Reshaping an antibody against a DUF86 domain-containing protein

The starting design is an antibody Fv, a pair of heavy and light variable domains, whose loops lie across a largely helical face of a DUF86 domain-containing protein from Actinomycetota. All structures and outcomes here are computed rather than measured, and real binding may differ.

Target sequence: MTASRDDRLRRRLRDLQRFADDAAYTVELGAAAYLEDSSYGRVLRNNGRHIVVQVATVVEKLPPEFKAEYPDVDWVAIGRMRNLIAHHYDNVDDRLVFAALQRRIPALIERLFRDNGAS

Starting design: VH: QVQLVQSGAEVKKPGASVKVSCKASGYTYTRQGFNWVRQAPGQGLEWMGWISLRFGSADYAQKVQGRVTMTADTSTSTAYMDLRSLRSDDTAVYYCARATRYYLFGLMEVWGQGTTVTVSS VL: DIVMTQTPLSLSVTPGQPASISCKSSQSFLNDFVGTMVYWYLQKPGQPPQLLIYEASNRASGVPDRFSGSGSGTDFTLKISRVEAEDVGIYYCMQDLVIPATFGQGTKVEIK

Binder residues carry H: for the heavy chain or L: for the light, and residues without a prefix belong to the target. Numbering runs sequentially along each chain, following no antibody scheme.

At the outset, CDR-H2 rests against Tyr25, Glu28 and Leu29, while CDR-H3 spans that helix and the one bearing Arg103 and Glu110. CDR-L1 covers a hydrophobic patch around Met81, Leu84 and Leu96. Each step makes one or more replacements in the template, the best design so far, and is judged against it.

Q: Are H:p.Arg54Tyr, L:p.Phe33Val and L:p.Leu97Asn together expected to increase affinity for the target?

A: No; a large decrease is expected, and the template stays. In the template, H:Arg54 leans on Tyr25, L:Phe33 covers Met81, Leu84 and Leu96, and L:Leu97 grazes Leu96 and Ala99. The variant cannot be placed reliably, so its contacts are unknown. Losing an aromatic ring from a hydrophobic patch is a plausible cost, but no single replacement can be blamed.

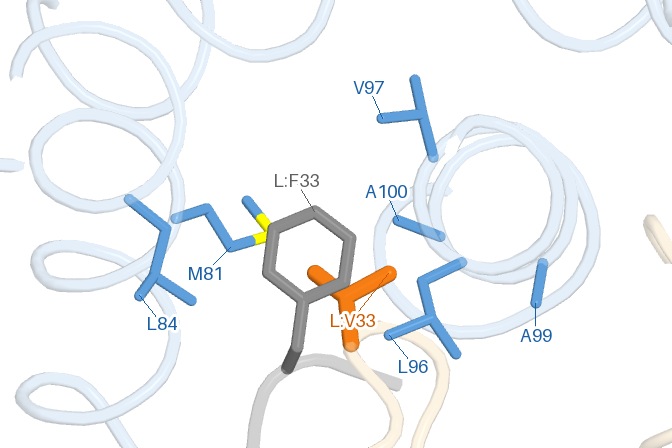
L:p.Phe33Val, laid onto the earlier pose near Met81, Leu84 and Leu96, with the old side chain gray, the new one orange and target residues blue. Throughout, dashed lines are the polar contacts of just the one model drawn; some don't hold up in repeat predictions, and the text doesn't count them.

Q: Does H:p.Phe55Val hurt or help predicted binding?

A: Neither, so the template is unchanged. Valine meets Tyr25, Glu28 and Leu29 just as phenylalanine does, suggesting that this CDR-H2 position can manage without a ring.

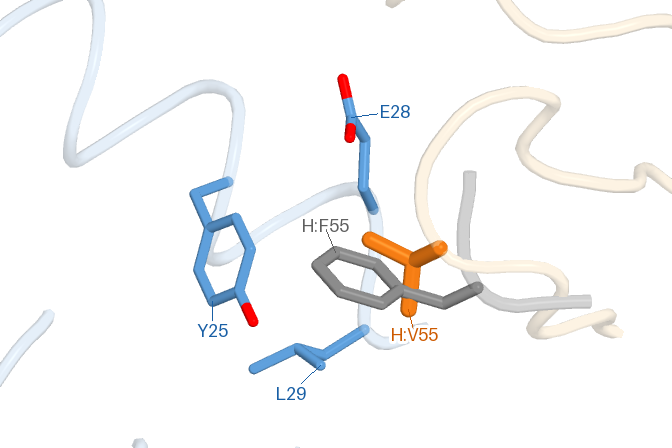
H:p.Phe55Val beside Tyr25, Glu28 and Leu29.

Q: Is L:p.Tyr39Glu likely to make the binder stickier?

A: Yes, it is predicted to be stickier, and this becomes the template. The CDR-L1 tyrosine's hydrogen bond to Arg103 gives way to a salt bridge. A carboxylate complements the positive arginine, which probably explains the gain, though the pose also shifts. H:Tyr103 leaves Ala20 and Ile109 for Arg103, H:Tyr102 reaches Pro106, H:Leu104 leaves Glu110, and H:Ser52 gains a hydrogen bond to Glu28.

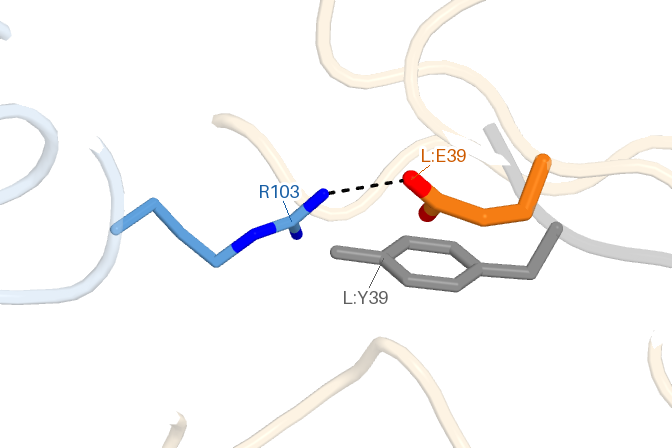
L:p.Tyr39Glu beside Arg103.

Q: What is the expected outcome of L:p.Gly35Gln relative to the template?

A: Predicted binding improves, and the replacement is carried forward. Glycine at this CDR-L1 position hardly reaches Arg104, whereas glutamine has the length to lie against it. Nearby, L:Asp32 picks up Leu84 and L:Phe33 picks up Ile85, so the benefit may come from the whole loop fitting more closely.

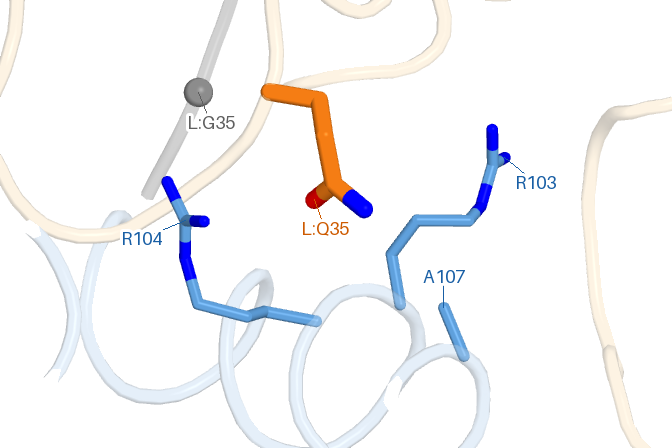
L:p.Gly35Gln with Arg103, Arg104 and Ala107.

Q: Is the binder improved by H:p.Ser57Asp?

A: It appears not; modelled binding worsens sharply, and serine stays. Both side chains touch Leu29 from CDR-H2, so the contacts alone do not explain the drop. One possibility is that a negative charge sits poorly near Glu28 and the neighboring backbone carbonyls.

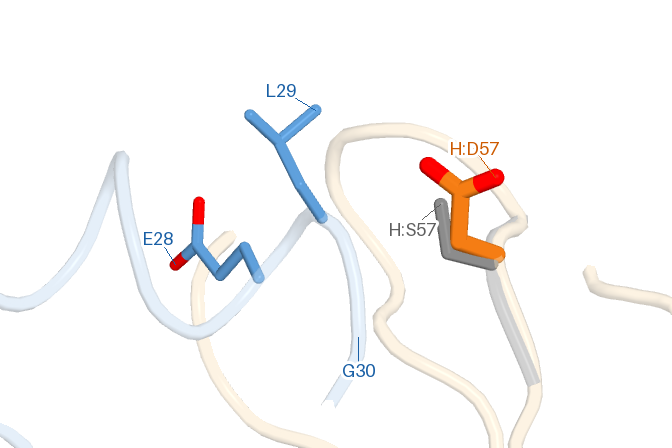
H:p.Ser57Asp with Glu28, Leu29 and Gly30.

Q: Would L:p.Asp32Glu be a step backward?

A: No, the prediction is more like standing still, and the template is unchanged. The longer acid keeps the salt bridge to Arg80 and the contact with Leu84. It also lies along Arg80, and H:Trp50 gains Val27, without evident benefit. Either acid seems to serve here in CDR-L1.

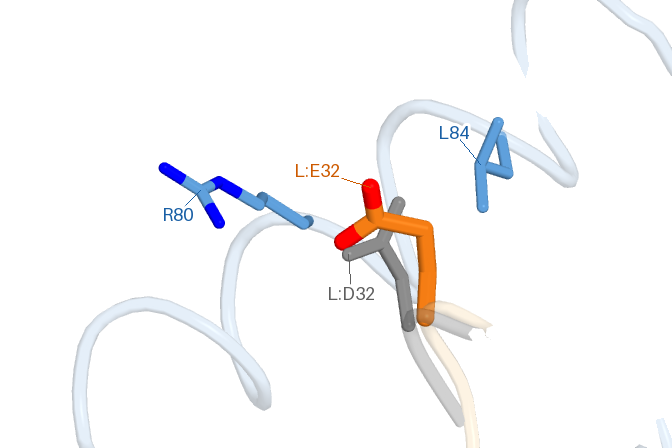
L:p.Asp32Glu beside Arg80 and Leu84.

Q: Is L:p.Leu97Asn alone expected to increase affinity?

A: No; a decrease is expected, so leucine stays. This CDR-L3 leucine sits against the target's Leu96, while polar asparagine gives that up and only brushes Arg103. Across the interface, H:Ser57 loses Leu29, and H:Asp59 loses Gly30 and its hydrogen bond to the Ala31 backbone. The hydrophobic pairing may help seat both chains.

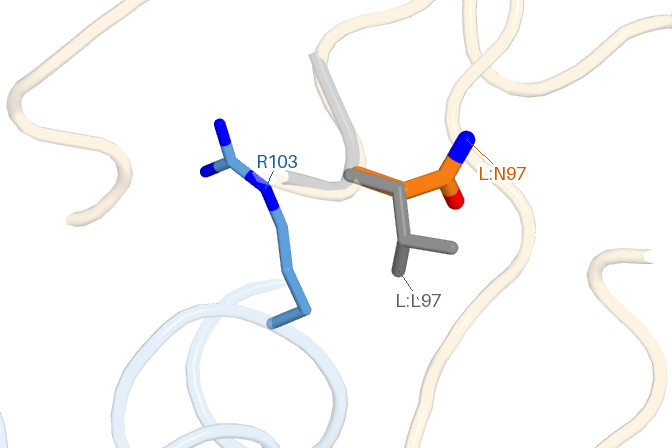
L:p.Leu97Asn near Arg103, with the old binder laid onto the new pose.

Q: Do H:p.Ser57Thr, L:p.Gln35Gly and L:p.Ala101Pro together hurt or help?

A: Neither, by prediction, and none is adopted. H:Thr57 keeps Leu29 and adds a hydrogen bond to the Glu28 backbone. L:Gly35 largely lets go of Arg104, and its loop loosens: L:Asn31 leaves Leu96, L:Asp32 leaves Leu84 and L:Phe33 leaves Ile85. Neither L:Ala101 nor the proline makes lasting contact with the target. A heavy-chain gain could be offsetting a light-chain loss, but this step cannot separate them.

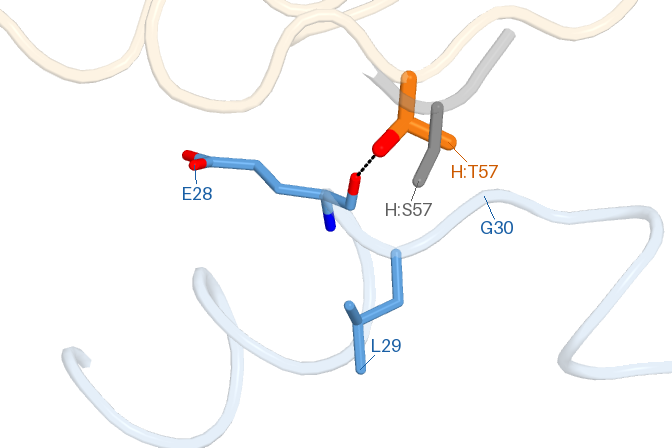
H:p.Ser57Thr with Glu28, Leu29 and Gly30.

Q: Are L:p.Val34Ile, L:p.Met37Tyr and L:p.Glu55Gln likely to make the binder stickier?

A: No, it is predicted to be far less sticky, and the template stands. Beforehand, L:Val34 fits against Ala99 and Ala100, L:Met37 lies along Arg103, and L:Glu55 in CDR-L2 forms a salt bridge with that arginine. No dependable pose emerges for the variant. Added bulk, lost charge or both could be responsible.

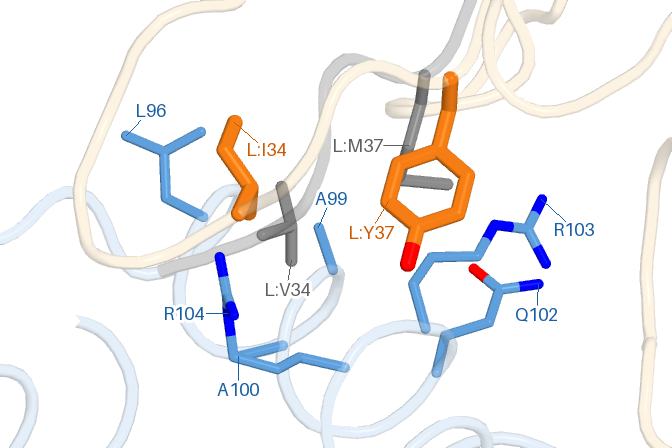
L:p.Val34Ile and L:p.Met37Tyr near Ala99, Ala100 and Arg103.

Q: How is H:p.Leu107Met expected to compare with the template?

A: Computed binding is comparable, and leucine is retained. Both side chains rest against Arg103 from CDR-H3, as seems reasonable for nonpolar residues of similar size.

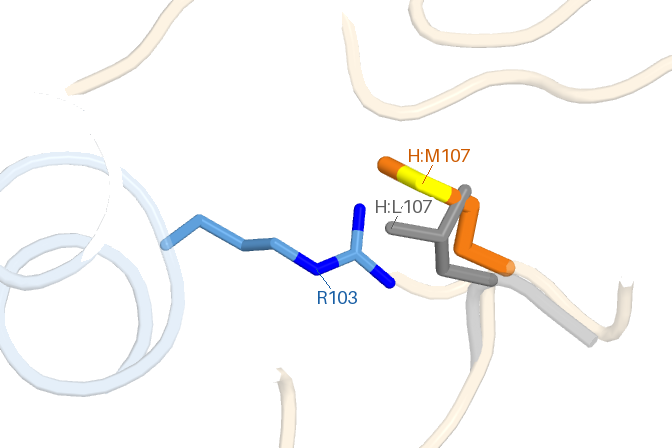
H:p.Leu107Met beside Arg103.

Q: Is the binder improved by H:p.Ser52Gly, H:p.Phe105Ile and L:p.Phe33Ile?

A: It appears not; predicted binding worsens, and all are set aside. H:Gly52 loses serine's contact with Glu28. H:Ile105 keeps its backbone hydrogen bond to Gln102 but shifts its packing from Gln102 to Phe98. L:Ile33 holds Met81, Leu84 and its backbone bond to Arg104, yet misses Ile85, Leu96 and Val97, which the ring reaches.

Elsewhere, L:Val34 and L:Gln35 gain contacts, while H:Leu107 loses Arg103 and L:Asp32 loses Leu84. Thinner coverage of the hydrophobic patch is a reasonable suspect, although no replacement is isolated.

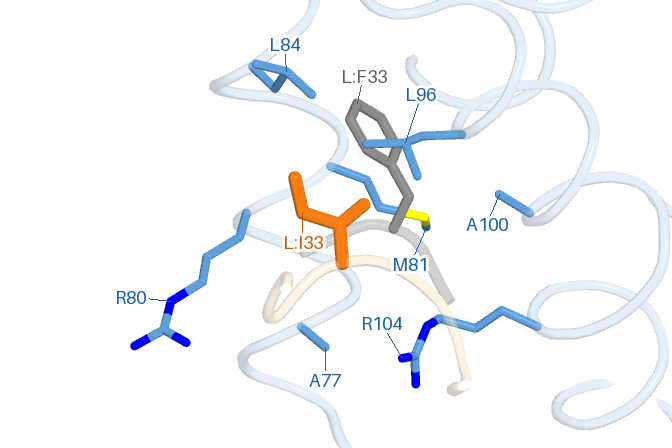
L:p.Phe33Ile with Met81, Leu84, Leu96 and Arg104.

Q: Would L:p.Val34Glu be a step backward?

A: Yes, modelled binding worsens, and valine stays. Glutamate forms a salt bridge with Arg80 but abandons Ala99 and Ala100. Although L:Phe33 picks up Ala100, it loses Ile85; L:Asp32 also loses Leu84, and H:Leu107 loses Arg103. Another charge pair apparently cannot repay the disturbed packing.

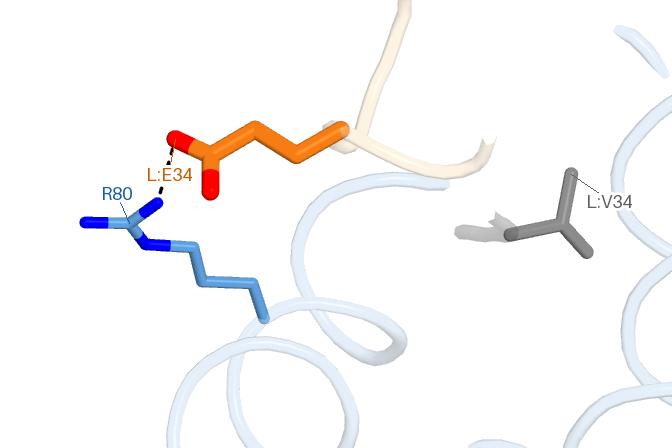
L:p.Val34Glu near Arg80, with the old binder laid onto the new pose.

Q: Is H:p.Phe55Ile expected to increase affinity?

A: No; essentially no change is expected, and phenylalanine remains. Isoleucine preserves the contacts with Tyr25 and Glu28, while H:Trp50 gains Val27 and L:Phe33 gains Ala100. As with valine earlier, a smaller hydrophobic side chain seems sufficient.

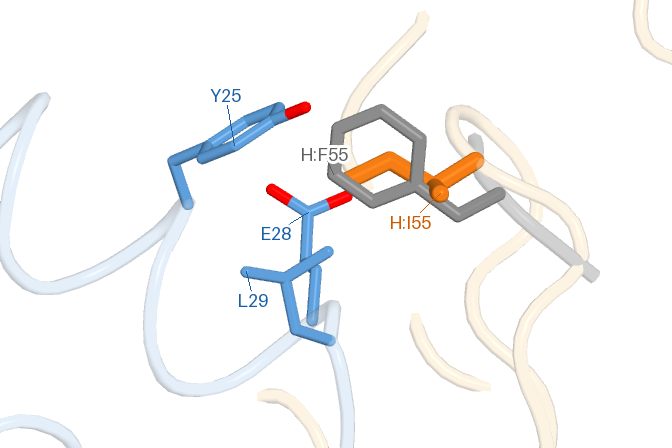
H:p.Phe55Ile beside Tyr25, Glu28 and Leu29.

Q: Do H:p.Leu104Phe, L:p.Asp32Glu and L:p.Ile99Leu together hurt or help?

A: They help predicted binding, and all enter the template. In CDR-H3, H:Phe104 keeps leucine's contacts with Val27 and Glu28, extends to Ala24, and makes a backbone hydrogen bond to Gln102. L:Glu32 holds Arg80 and Leu84 as aspartate does, and L:Leu99, like isoleucine, merely skims Ala31. The broader ring is a plausible contributor, especially as L:p.Asp32Glu alone is neutral, but the gain belongs to the combination.

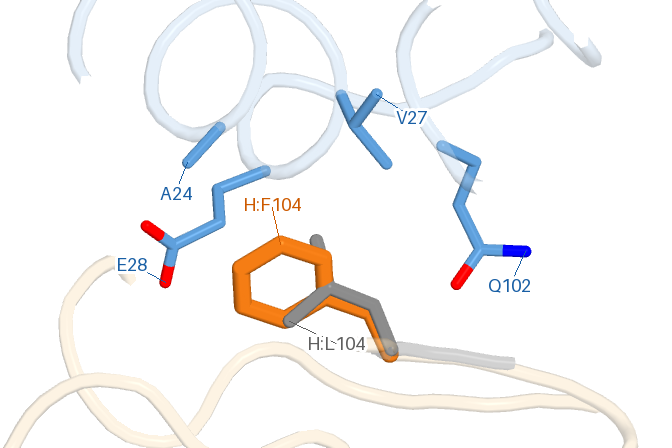
H:p.Leu104Phe with Ala24, Val27, Glu28 and Gln102.

Q: Is H:p.Phe105Gln likely to make the binder stickier?

A: No, it is predicted to be much less sticky, so phenylalanine stays. H:Phe105 presses against Phe98 and Gln102 and bonds to Gln102 through its backbone. Glutamine makes only glancing contact with Val27, Glu28, Gln102 and Arg103. Other heavy-chain contacts rearrange, including loss of the salt bridge from H:Arg31 to Asp21. This suggests that a hydrophobic side chain here anchors CDR-H3.

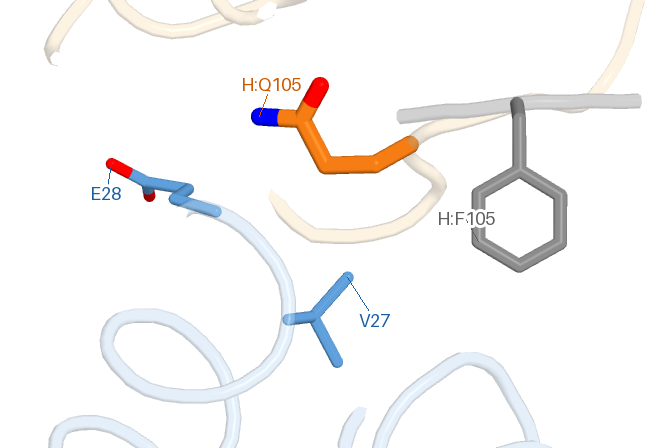
H:p.Phe105Gln near Val27 and Glu28, with the old binder laid onto the new pose.

Q: What is the expected outcome of L:p.Leu97Tyr relative to the template?

A: Binding is expected to be impaired, and leucine is kept. Tyrosine loses the contact with Leu96 and scarcely meets Ala99, while H:Arg54 stops resting on Glu28 and L:Phe33 loses Val92. With both asparagine and tyrosine faring worse, the site seems to favor leucine's shape as well as its nonpolar character.

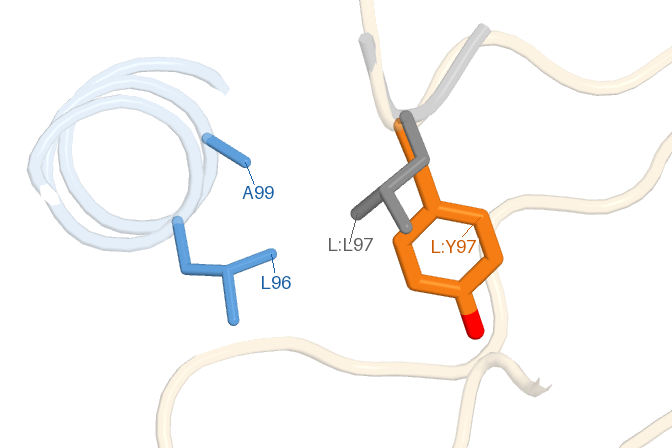
L:p.Leu97Tyr beside Leu96 and Ala99.

The best design overall carries H:p.Leu104Phe, L:p.Asp32Glu, L:p.Gly35Gln, L:p.Tyr39Glu and L:p.Ile99Leu. It is predicted to bind far better than the start, and its interface is modelled with confidence.

Final design: VH: QVQLVQSGAEVKKPGASVKVSCKASGYTYTRQGFNWVRQAPGQGLEWMGWISLRFGSADYAQKVQGRVTMTADTSTSTAYMDLRSLRSDDTAVYYCARATRYYFFGLMEVWGQGTTVTVSS VL: DIVMTQTPLSLSVTPGQPASISCKSSQSFLNEFVQTMVEWYLQKPGQPPQLLIYEASNRASGVPDRFSGSGSGTDFTLKISRVEAEDVGIYYCMQDLVLPATFGQGTKVEIK

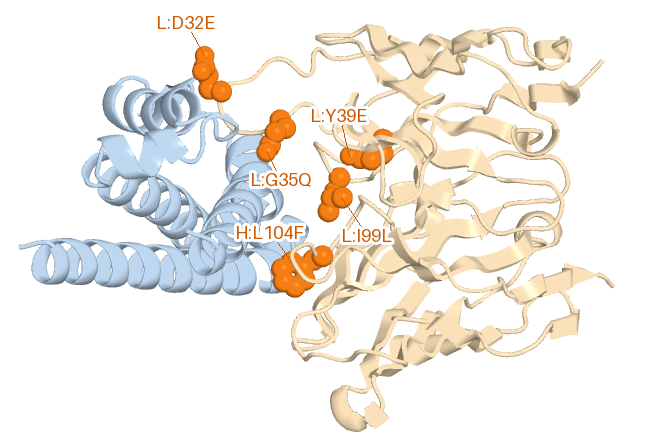
The final complex, with the target pale blue, the binder pale orange and side chains that differ from the start as orange spheres.

For this target, the predictions favor acids around Arg103, supplied by L:Glu39, L:Glu55 and L:Asp96, and either L:Asp32 or L:Glu32 facing Arg80. Beside those charges they favor hydrophobic coverage: L:Phe33 across the patch around Met81, Leu84 and Leu96, compact L:Val34 against Ala99 and Ala100, and L:Leu97 against Leu96. L:Gln35 is preferred to glycine when changed alone, though it is not among the final design's steady contacts.

On the heavy chain, the favored design sets H:Phe104 against Ala24, Val27 and Glu28, and H:Phe105 against Phe98 and Gln102. H:Phe55 and H:Leu107 tolerate the hydrophobic alternatives tried, while H:Ser57 seems best kept small and uncharged. The predictions argue against acids in place of H:Ser57 or L:Val34, a polar replacement for H:Phe105, and polar or bulky replacements for L:Leu97. They favor a new salt bridge where it upgrades an existing polar contact, and disfavor one that takes the place of a snug nonpolar side chain.